The target was a PqqD family protein from a Theionarchaea archaeon, possibly a single domain of it: MLQIPTVRNFLGGDNIIPIKDEHVLFREEEGESIIFLPEFGRLKKLNQMSTIIWNLVDGKKTDDDIVKEICNHLKDTSVAAEKVREDVHAFLGKLKEGGFISYE

The starting binder was a helical minibinder of 67 residues: MSKLVRIFRRLFKEALKESIRWAKAFLSLFLEFVKKNPPESPEERKEYEDLEREMRRMIEEAEEEEQ

Computed backbone of the complex, before any changes:
């Protein structure tokens, strides 16, 4: 009998959907990027992985969906799935603290 | 509007400390902001134009120093 993993058995995520703040400005250069909130004067430089995560925030994917997509892209590397989950959640947490994203 | 211009100037200088490449990226981002949020008065327009000119000058000076 085929088992369907529960939400708790995936790499984290409780259902919440990150949404980019409507005023965030973005510029991508060679796989890295900057994001900027003019009203708050906040500028953040994103490395290649963070840029990939940022581009996955579309107001439709949950945190868990984002983790799954990153893991799928990394499935033939030695990067542990637990490490990916931790890094994605930590990064999204920092974006929320900075006002770059919000959750519904 | 002098508050927003001060913020842009500060952030531009931080980007330039990182690299000329990131300073150019920030300038491009600033121009996109102005396009999406056109100045509402002649005074605001002049402030944005003066800031753009300042940023371009600083990039040119940095490029000359690398030669």
């Amino acid at each position: 009998m085929l088992q369907i993993p529960t939400v708790r058995n995936f790499l984290g995520g409780d259902n919440i959907i990150p949404i980019k703040d409507e005023h965030v400005l973005f510029r991508e250069e060679e796989g890295e990027s900057i994001i900027f909130l003019p009203e708050f004067g906040r500028l953040k430089k994103l490395n290649q992985m963070s840029t990939i995560i940022w581009n996955l925030v579309d107001g439709k994917k949950t945190d868990d969906d984002i983790v799954k997509e990153i893991c799928n892209h990394l499935k033939d590397t030695s990067v542990a799935a637990e490490k990916v989950r931790e890094d994605v959640h930590a990064f999204l947490g920092k974006l929320k603290e900075g006002g770059f994203i919000s959750y519904e | 509007m002098s508050k927003l211009v001060r913020i842009f100037r500060r952030l531009f200088k931080e980007a330039l400390k990182e690299s000329i490449r990131w300073a150019k990226a920030f300038l491009s981002l600033f121009l996109e902001f102005v396009k999406k949020n056109p100045p509402e008065s002649p005074e605001e327009r002049k402030e944005y134009e003066d800031l753009e000119r300042e940023m371009r000058r600083m990039i040119e000076e940095a490029e000359e120093e690398e030669q």

The site lay mainly on the target's strands. It combined hydrophobic residues (L25, F26, I34, F36 and L43, with P38 in an adjoining helix) and charged ones (R27, E29, E30, E32, E39 and K45). The binder faced it with its first two helices. All structures and binding effects described here were computed, and none was measured in a laboratory.

Each mutant was compared with the parent sequence, meaning the best design up to that point. Edits always refer to the binder.

## Mutant 1: L4A, R21F, F26Y

Together, L4A, R21F and F26Y were predicted to be harmful, and the mutant could not be placed reliably on the target. In the parent sequence, L4 had rested against target P38, R21 had formed a salt bridge with target E32, and F26 had covered target F36 and L43. Lost bulk, lost charge or a hydroxyl in a hydrophobic patch could each have been responsible.

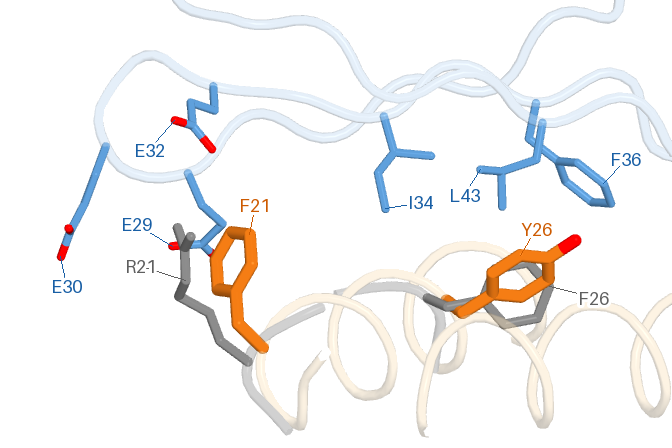
F26Y and R21F near target E29, E30, E32, I34, F36 and L43, with old side chains in gray, new ones in orange and target residues in blue. Dashes in these pictures mark polar contacts in a single prediction; the discussion ignores those that don't recur across predictions.

## Mutant 2: F33Y

F33Y was predicted to be helpful and entered the parent sequence. The second-helix phenylalanine had touched target L25 and P38, whereas tyrosine kept only P38, and binder L11 lost contact with target G41. These changes did not explain the gain, though a hydroxyl may suit a position near the acidic target E39.

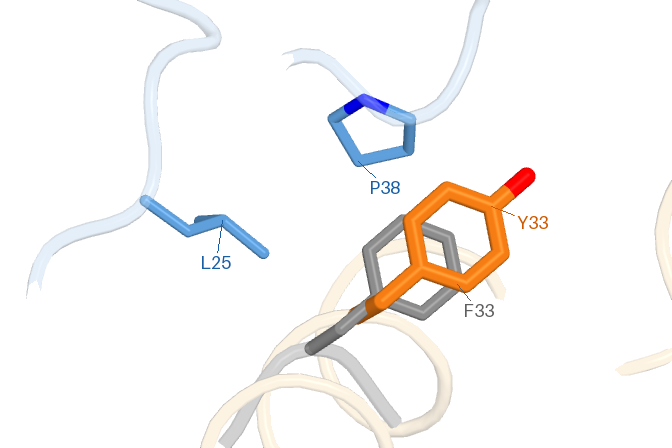
F33Y with target L25 and P38.

## Mutant 3: L11S, S28Y, L29Y

The combination of L11S, S28Y and L29Y was predicted to be very harmful, leaving no dependable model of the complex. L11 had lain against target F36 and L43, S28 had hydrogen-bonded to target R27, and L29 had nestled among target L25, F26, R27 and I34. Serine may have left a gap while the tyrosines crowded the strands, but their effects could not be separated.

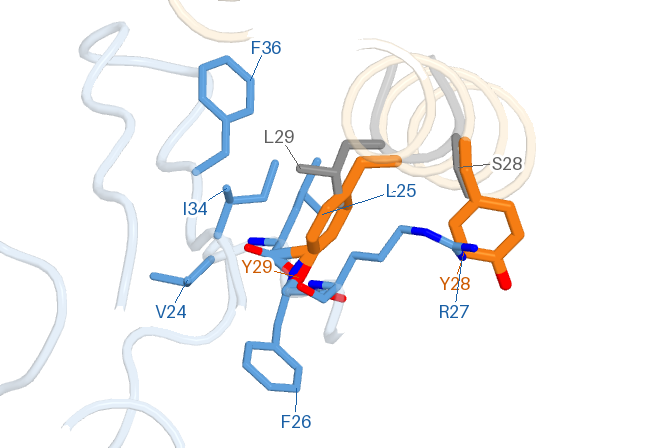
L29Y and S28Y near target L25, F26, R27, I34 and F36.

## Mutant 4: R21K

R21K, predicted to be helpful, was carried forward. In this parent sequence, arginine leaned on target E29 and E30 and formed a salt bridge with E30. Lysine kept that bridge and the E29 contact, while binder L11 regained target G41 and binder L29 reached target F36. The slimmer cation may have let the helices settle better while still complementing the acidic loop.

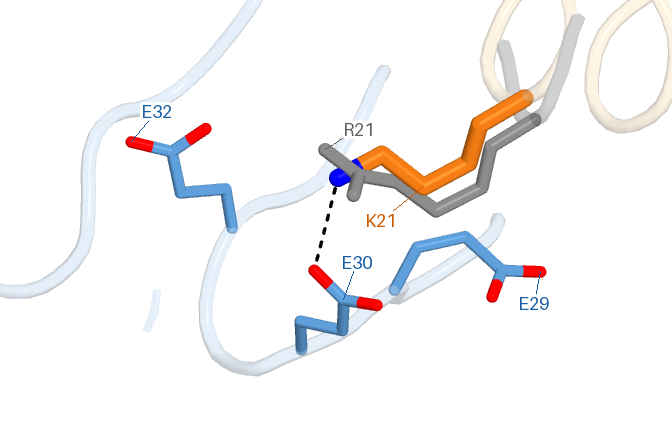
R21K with target E29, E30 and E32.

## Mutant 5: A25F

The edit A25F was predicted to be strongly harmful. Alanine had sat directly against target I34, and with phenylalanine there the binding arrangement became uncertain. The second helix probably ran too close to the strand to admit a rigid ring.

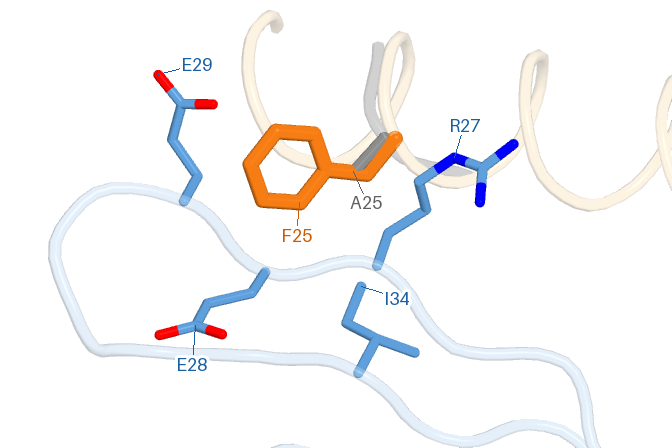
A25F near target R27, E28, E29 and I34.

## Mutant 6: E32D

Shortening the binder's glutamate through E32D was predicted to be very harmful. Aspartate kept the salt bridge to target R27 but no longer touched target L25, and binder L29 lost target F36. Charge alone was evidently insufficient. Glutamate's extra methylene may have supplied useful nonpolar contact, and aspartate is also less favorable in helices.

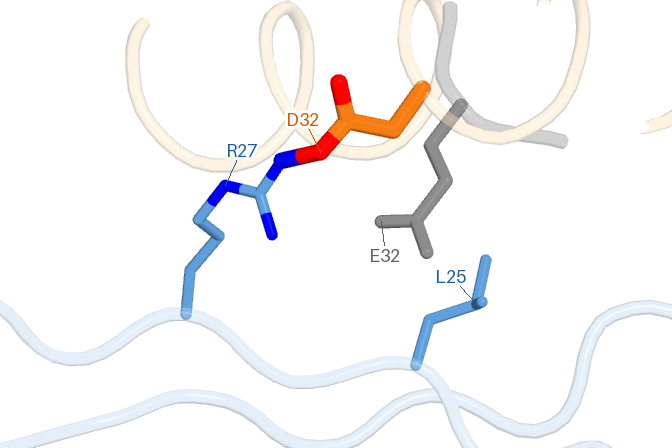
E32D with target L25 and R27.

## Mutant 7: A25M, L29V, R53E

A25M, L29V and R53E were predicted to be harmful as a set. Methionine extended beyond target I34 to R27, E28, E29 and S33, while valine kept target L25 and F36 but lost F26, R27 and I34. Third-helix position 53 stayed clear of the target. Binder K21 gained a salt bridge to target E32, but binder S28 lost its hydrogen bonds to target R27. Methionine's wider reach did not secure a net gain, though no single edit could be blamed.

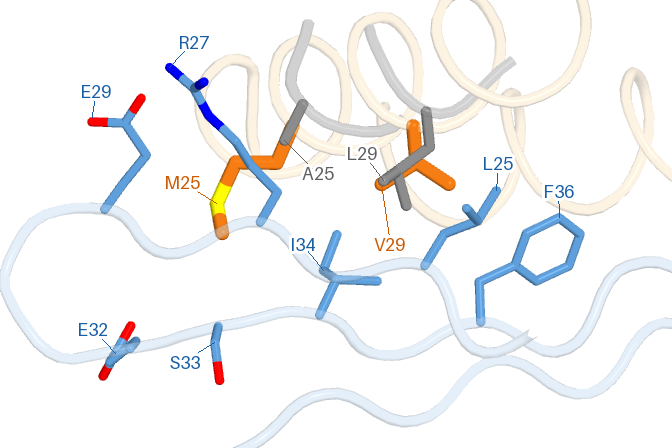
L29V and A25M with target L25, R27, E29, S33, I34 and F36.

## Mutant 8: E18A

E18A was predicted to be harmful. The first-helix glutamate had touched target K45, its salt-bridge partner in the starting design, and alanine made no lasting contact. Binder S28 also lost its backbone hydrogen bond to target R27. A long acidic side chain seemed well matched to the lysine.

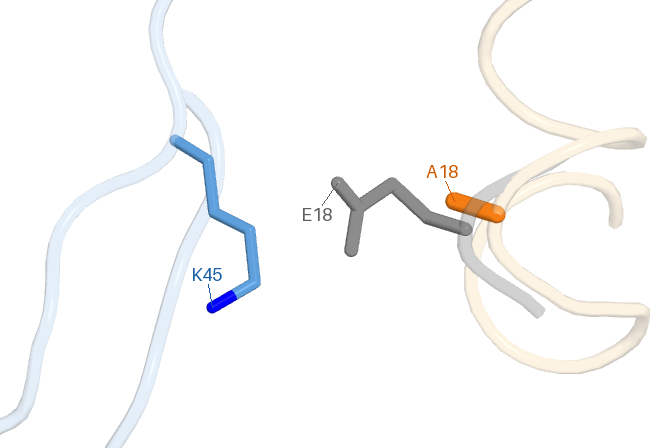
E18A with target K45.

## Mutant 9: A15L

The substitution A15L was predicted to be helpful and joined the parent sequence. Alanine had made no consistent contact from the first helix, whereas leucine reached target L43, plausibly filling spare room over the hydrophobic patch. Binder L4, F26 and Y33 picked up target P38, I34 and L25, respectively, while binder L11 gave up target L43 and W22 gave up target K45.

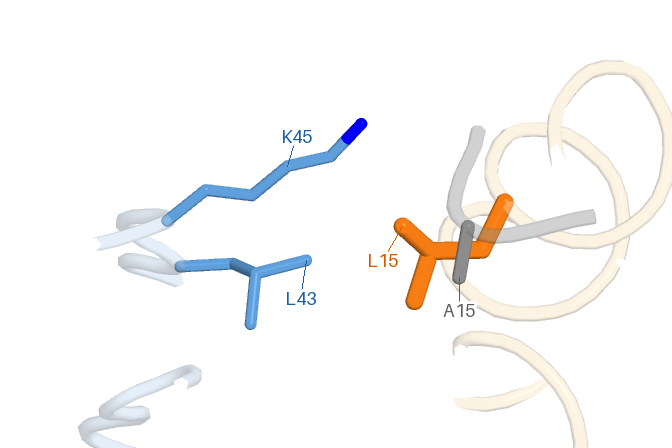
A15L with target L43 and K45.

## Mutant 10: A25Y

A25Y was predicted to be severely harmful. Alanine had by then lain against target R27; tyrosine instead met target E29 and E32 and hydrogen-bonded to the latter. Binder K21 switched its salt bridge from target E30 to E32, and binder W22 lost target E29. As with phenylalanine, the ring probably demanded too much room, and the new hydrogen bond did not compensate.

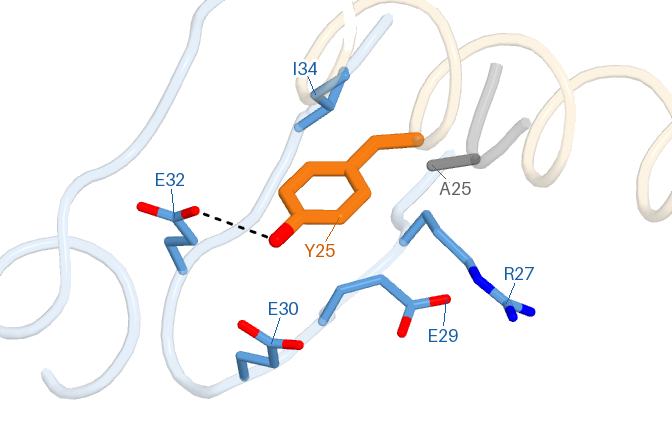
A25Y with target R27, E29, E30, E32 and I34.

## Mutant 11: K24R, S28D, K36R

K24R, S28D and K36R were together predicted to be harmless, with no clear gain, so the parent sequence stayed unchanged. Position 24 remained off the interface, aspartate touched target R27 as serine had, and R36 rested on target L25, which lysine had only grazed. Such modest changes were consistent with tolerant positions at the rim.

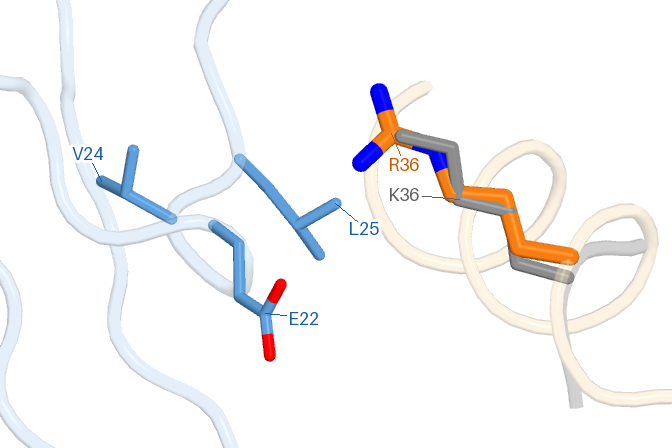
K36R with target E22, V24 and L25.

## Mutant 12: K21E

The charge reversal K21E was predicted to be highly harmful. Lysine's salt bridge to target E30 disappeared, and glutamate found no lasting partner. Binder F8 and Y33 also lost target P38 and L25, respectively. Repulsion from the target's acidic cluster of E29, E30 and E32 was the likely cause.

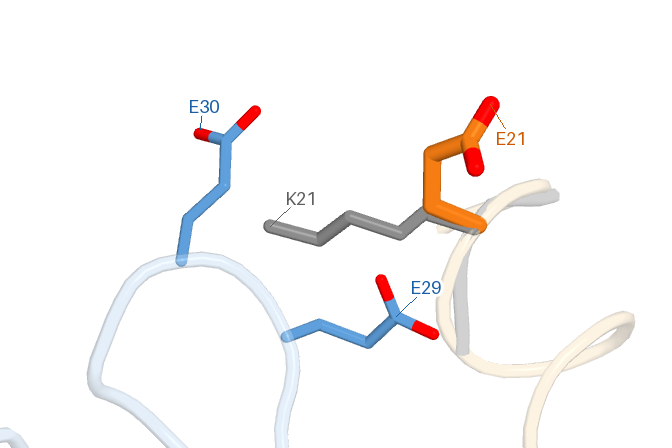
K21E with target E29 and E30.

## Mutant 13: L29D

L29D was predicted to be very harmful, and no reliable bound arrangement emerged. Leucine had occupied the space among target L25, F26, R27 and I34. Aspartate would put a charge into these largely nonpolar surroundings, a cost that nearby R27 apparently could not offset.

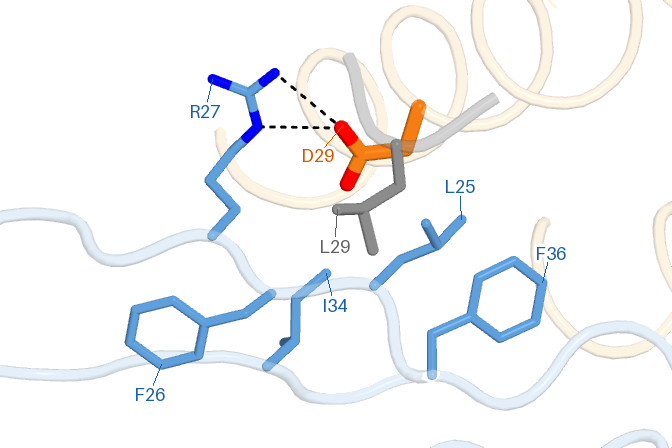
L29D near target L25, F26, R27, I34 and F36.

## Mutant 14: W22N

With W22N, the change was predicted to be strongly harmful, and the binder's placement became uncertain. Tryptophan had spanned target E29, E32, S33 and I34 from the second helix. Its broad ring can cover backbone and the nonpolar parts of charged side chains, which a small amide presumably could not do.

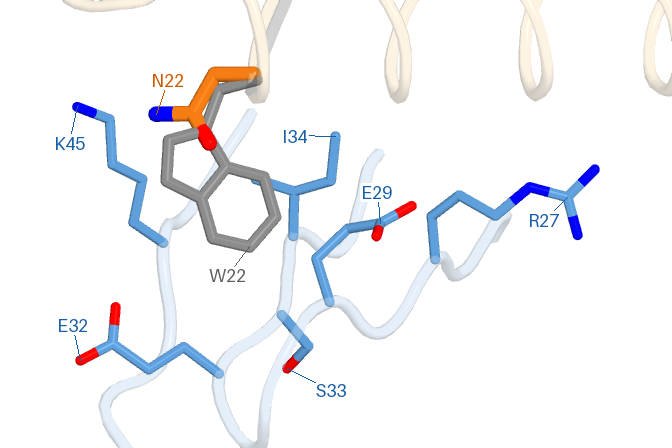
W22N, with the mutant laid onto the earlier design's pose, near target E29, E32, S33, I34 and K45.

## Mutant 15: L29T

L29T was predicted to be highly harmful. Of leucine's target partners L25, F26, R27 and I34, threonine retained only L25. Binder S28 also lost target R27, and binder E32 lost target L25. Since an uncharged replacement fared badly too, this position seemed to need leucine's reach and hydrophobic shape.

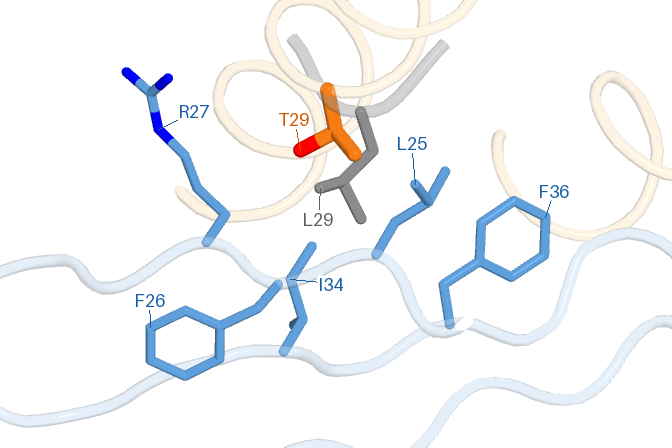
L29T with target L25, F26, R27, I34 and F36.

## Mutant 16: E32I

E32I was predicted to be harmless but offered no advantage and was not retained. In this parent sequence, glutamate's steady contact was with target L25, while isoleucine only brushed target L25 and F26. Set beside E32D, this suggested that the charge was dispensable and that some nonpolar bulk or compatibility with the helix mattered more.

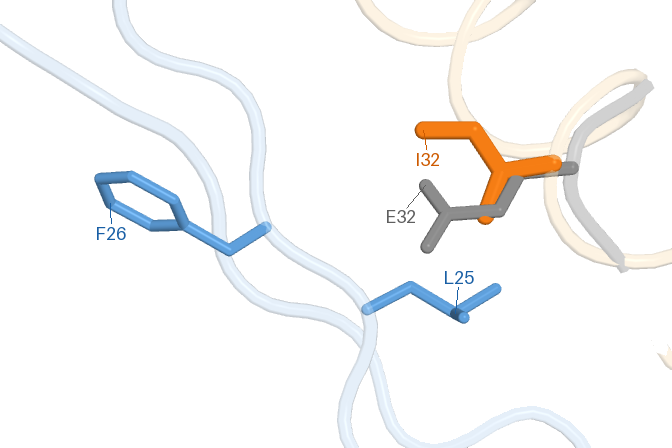
E32I with target L25 and F26.

## Mutant 17: L4R, S28D, E60R

Combined, L4R, S28D and E60R were predicted to be helpful, and all were kept. R4 traded leucine's contact with target P38 for a salt bridge to target E39. D28 touched target R27 as serine had, and third-helix position 60 remained away from the target. Binder L11, W22 and L29 regained target L43, K45 and F36, respectively, while F26 lost target I34 and Y33 lost target L25. The new bridge was a plausible contributor, but no mutant isolated it.

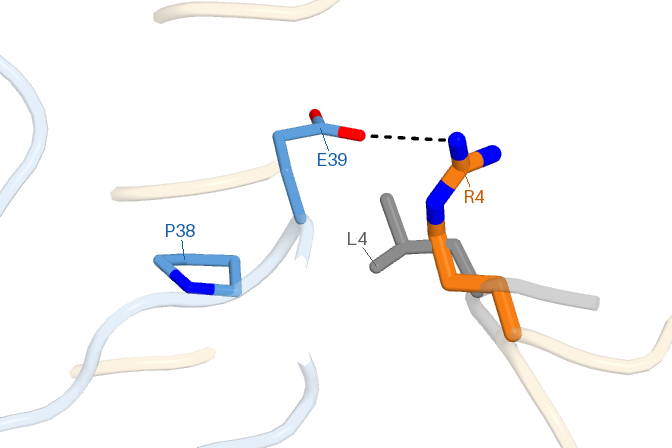
L4R with target P38 and E39.

## The resulting design

Mutant 17 was the best design overall, carrying L4R, A15L, R21K, S28D, F33Y and E60R: MSKRVRIFRRLFKELLKESIKWAKAFLDLFLEYVKKNPPESPEERKEYEDLEREMRRMIREAEEEEQ

Its predicted binding was far better than that of the starting design, and its interface was modelled with confidence.

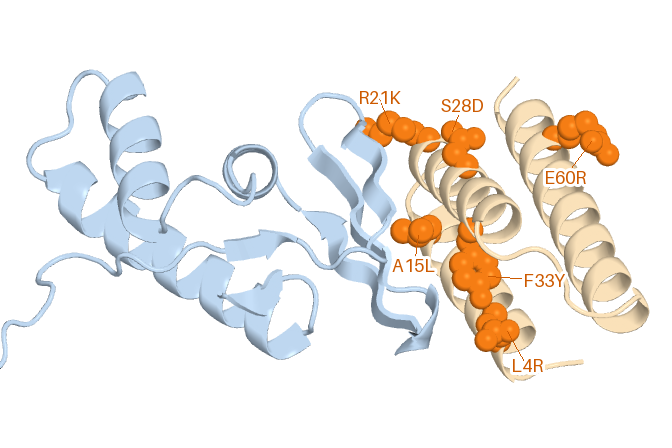
The final complex, with the target in pale blue, the binder in pale orange and side chains that differ from the start as orange spheres.

## What the predictions favored

The predictions favored a hydrophobic center anchored by binder W22 across target E29, E32, S33, I34 and K45, and by binder L29 among target L25, F26, R27, I34 and F36. Binder L15 extended the coverage of target L43. Binder F8, L11 and F26 completed the patch over target F36, P38 and L43, although none was tested alone. Tyrosine was preferred at position 33, where it touched target P38 and, in the final model, hydrogen-bonded to target E39.

Around this center, the predictions favored complementary charges: binder K21 toward target E30, binder E18 toward target K45 and, less certainly, binder R4 toward target E39. Binder position 32 accepted glutamate or isoleucine, and position 25 did best as alanine. The changes to avoid in the binder were aromatic rings at 25, short polar residues at 22 or 29, a negative charge at 21, alanine at 18 and aspartate at 32.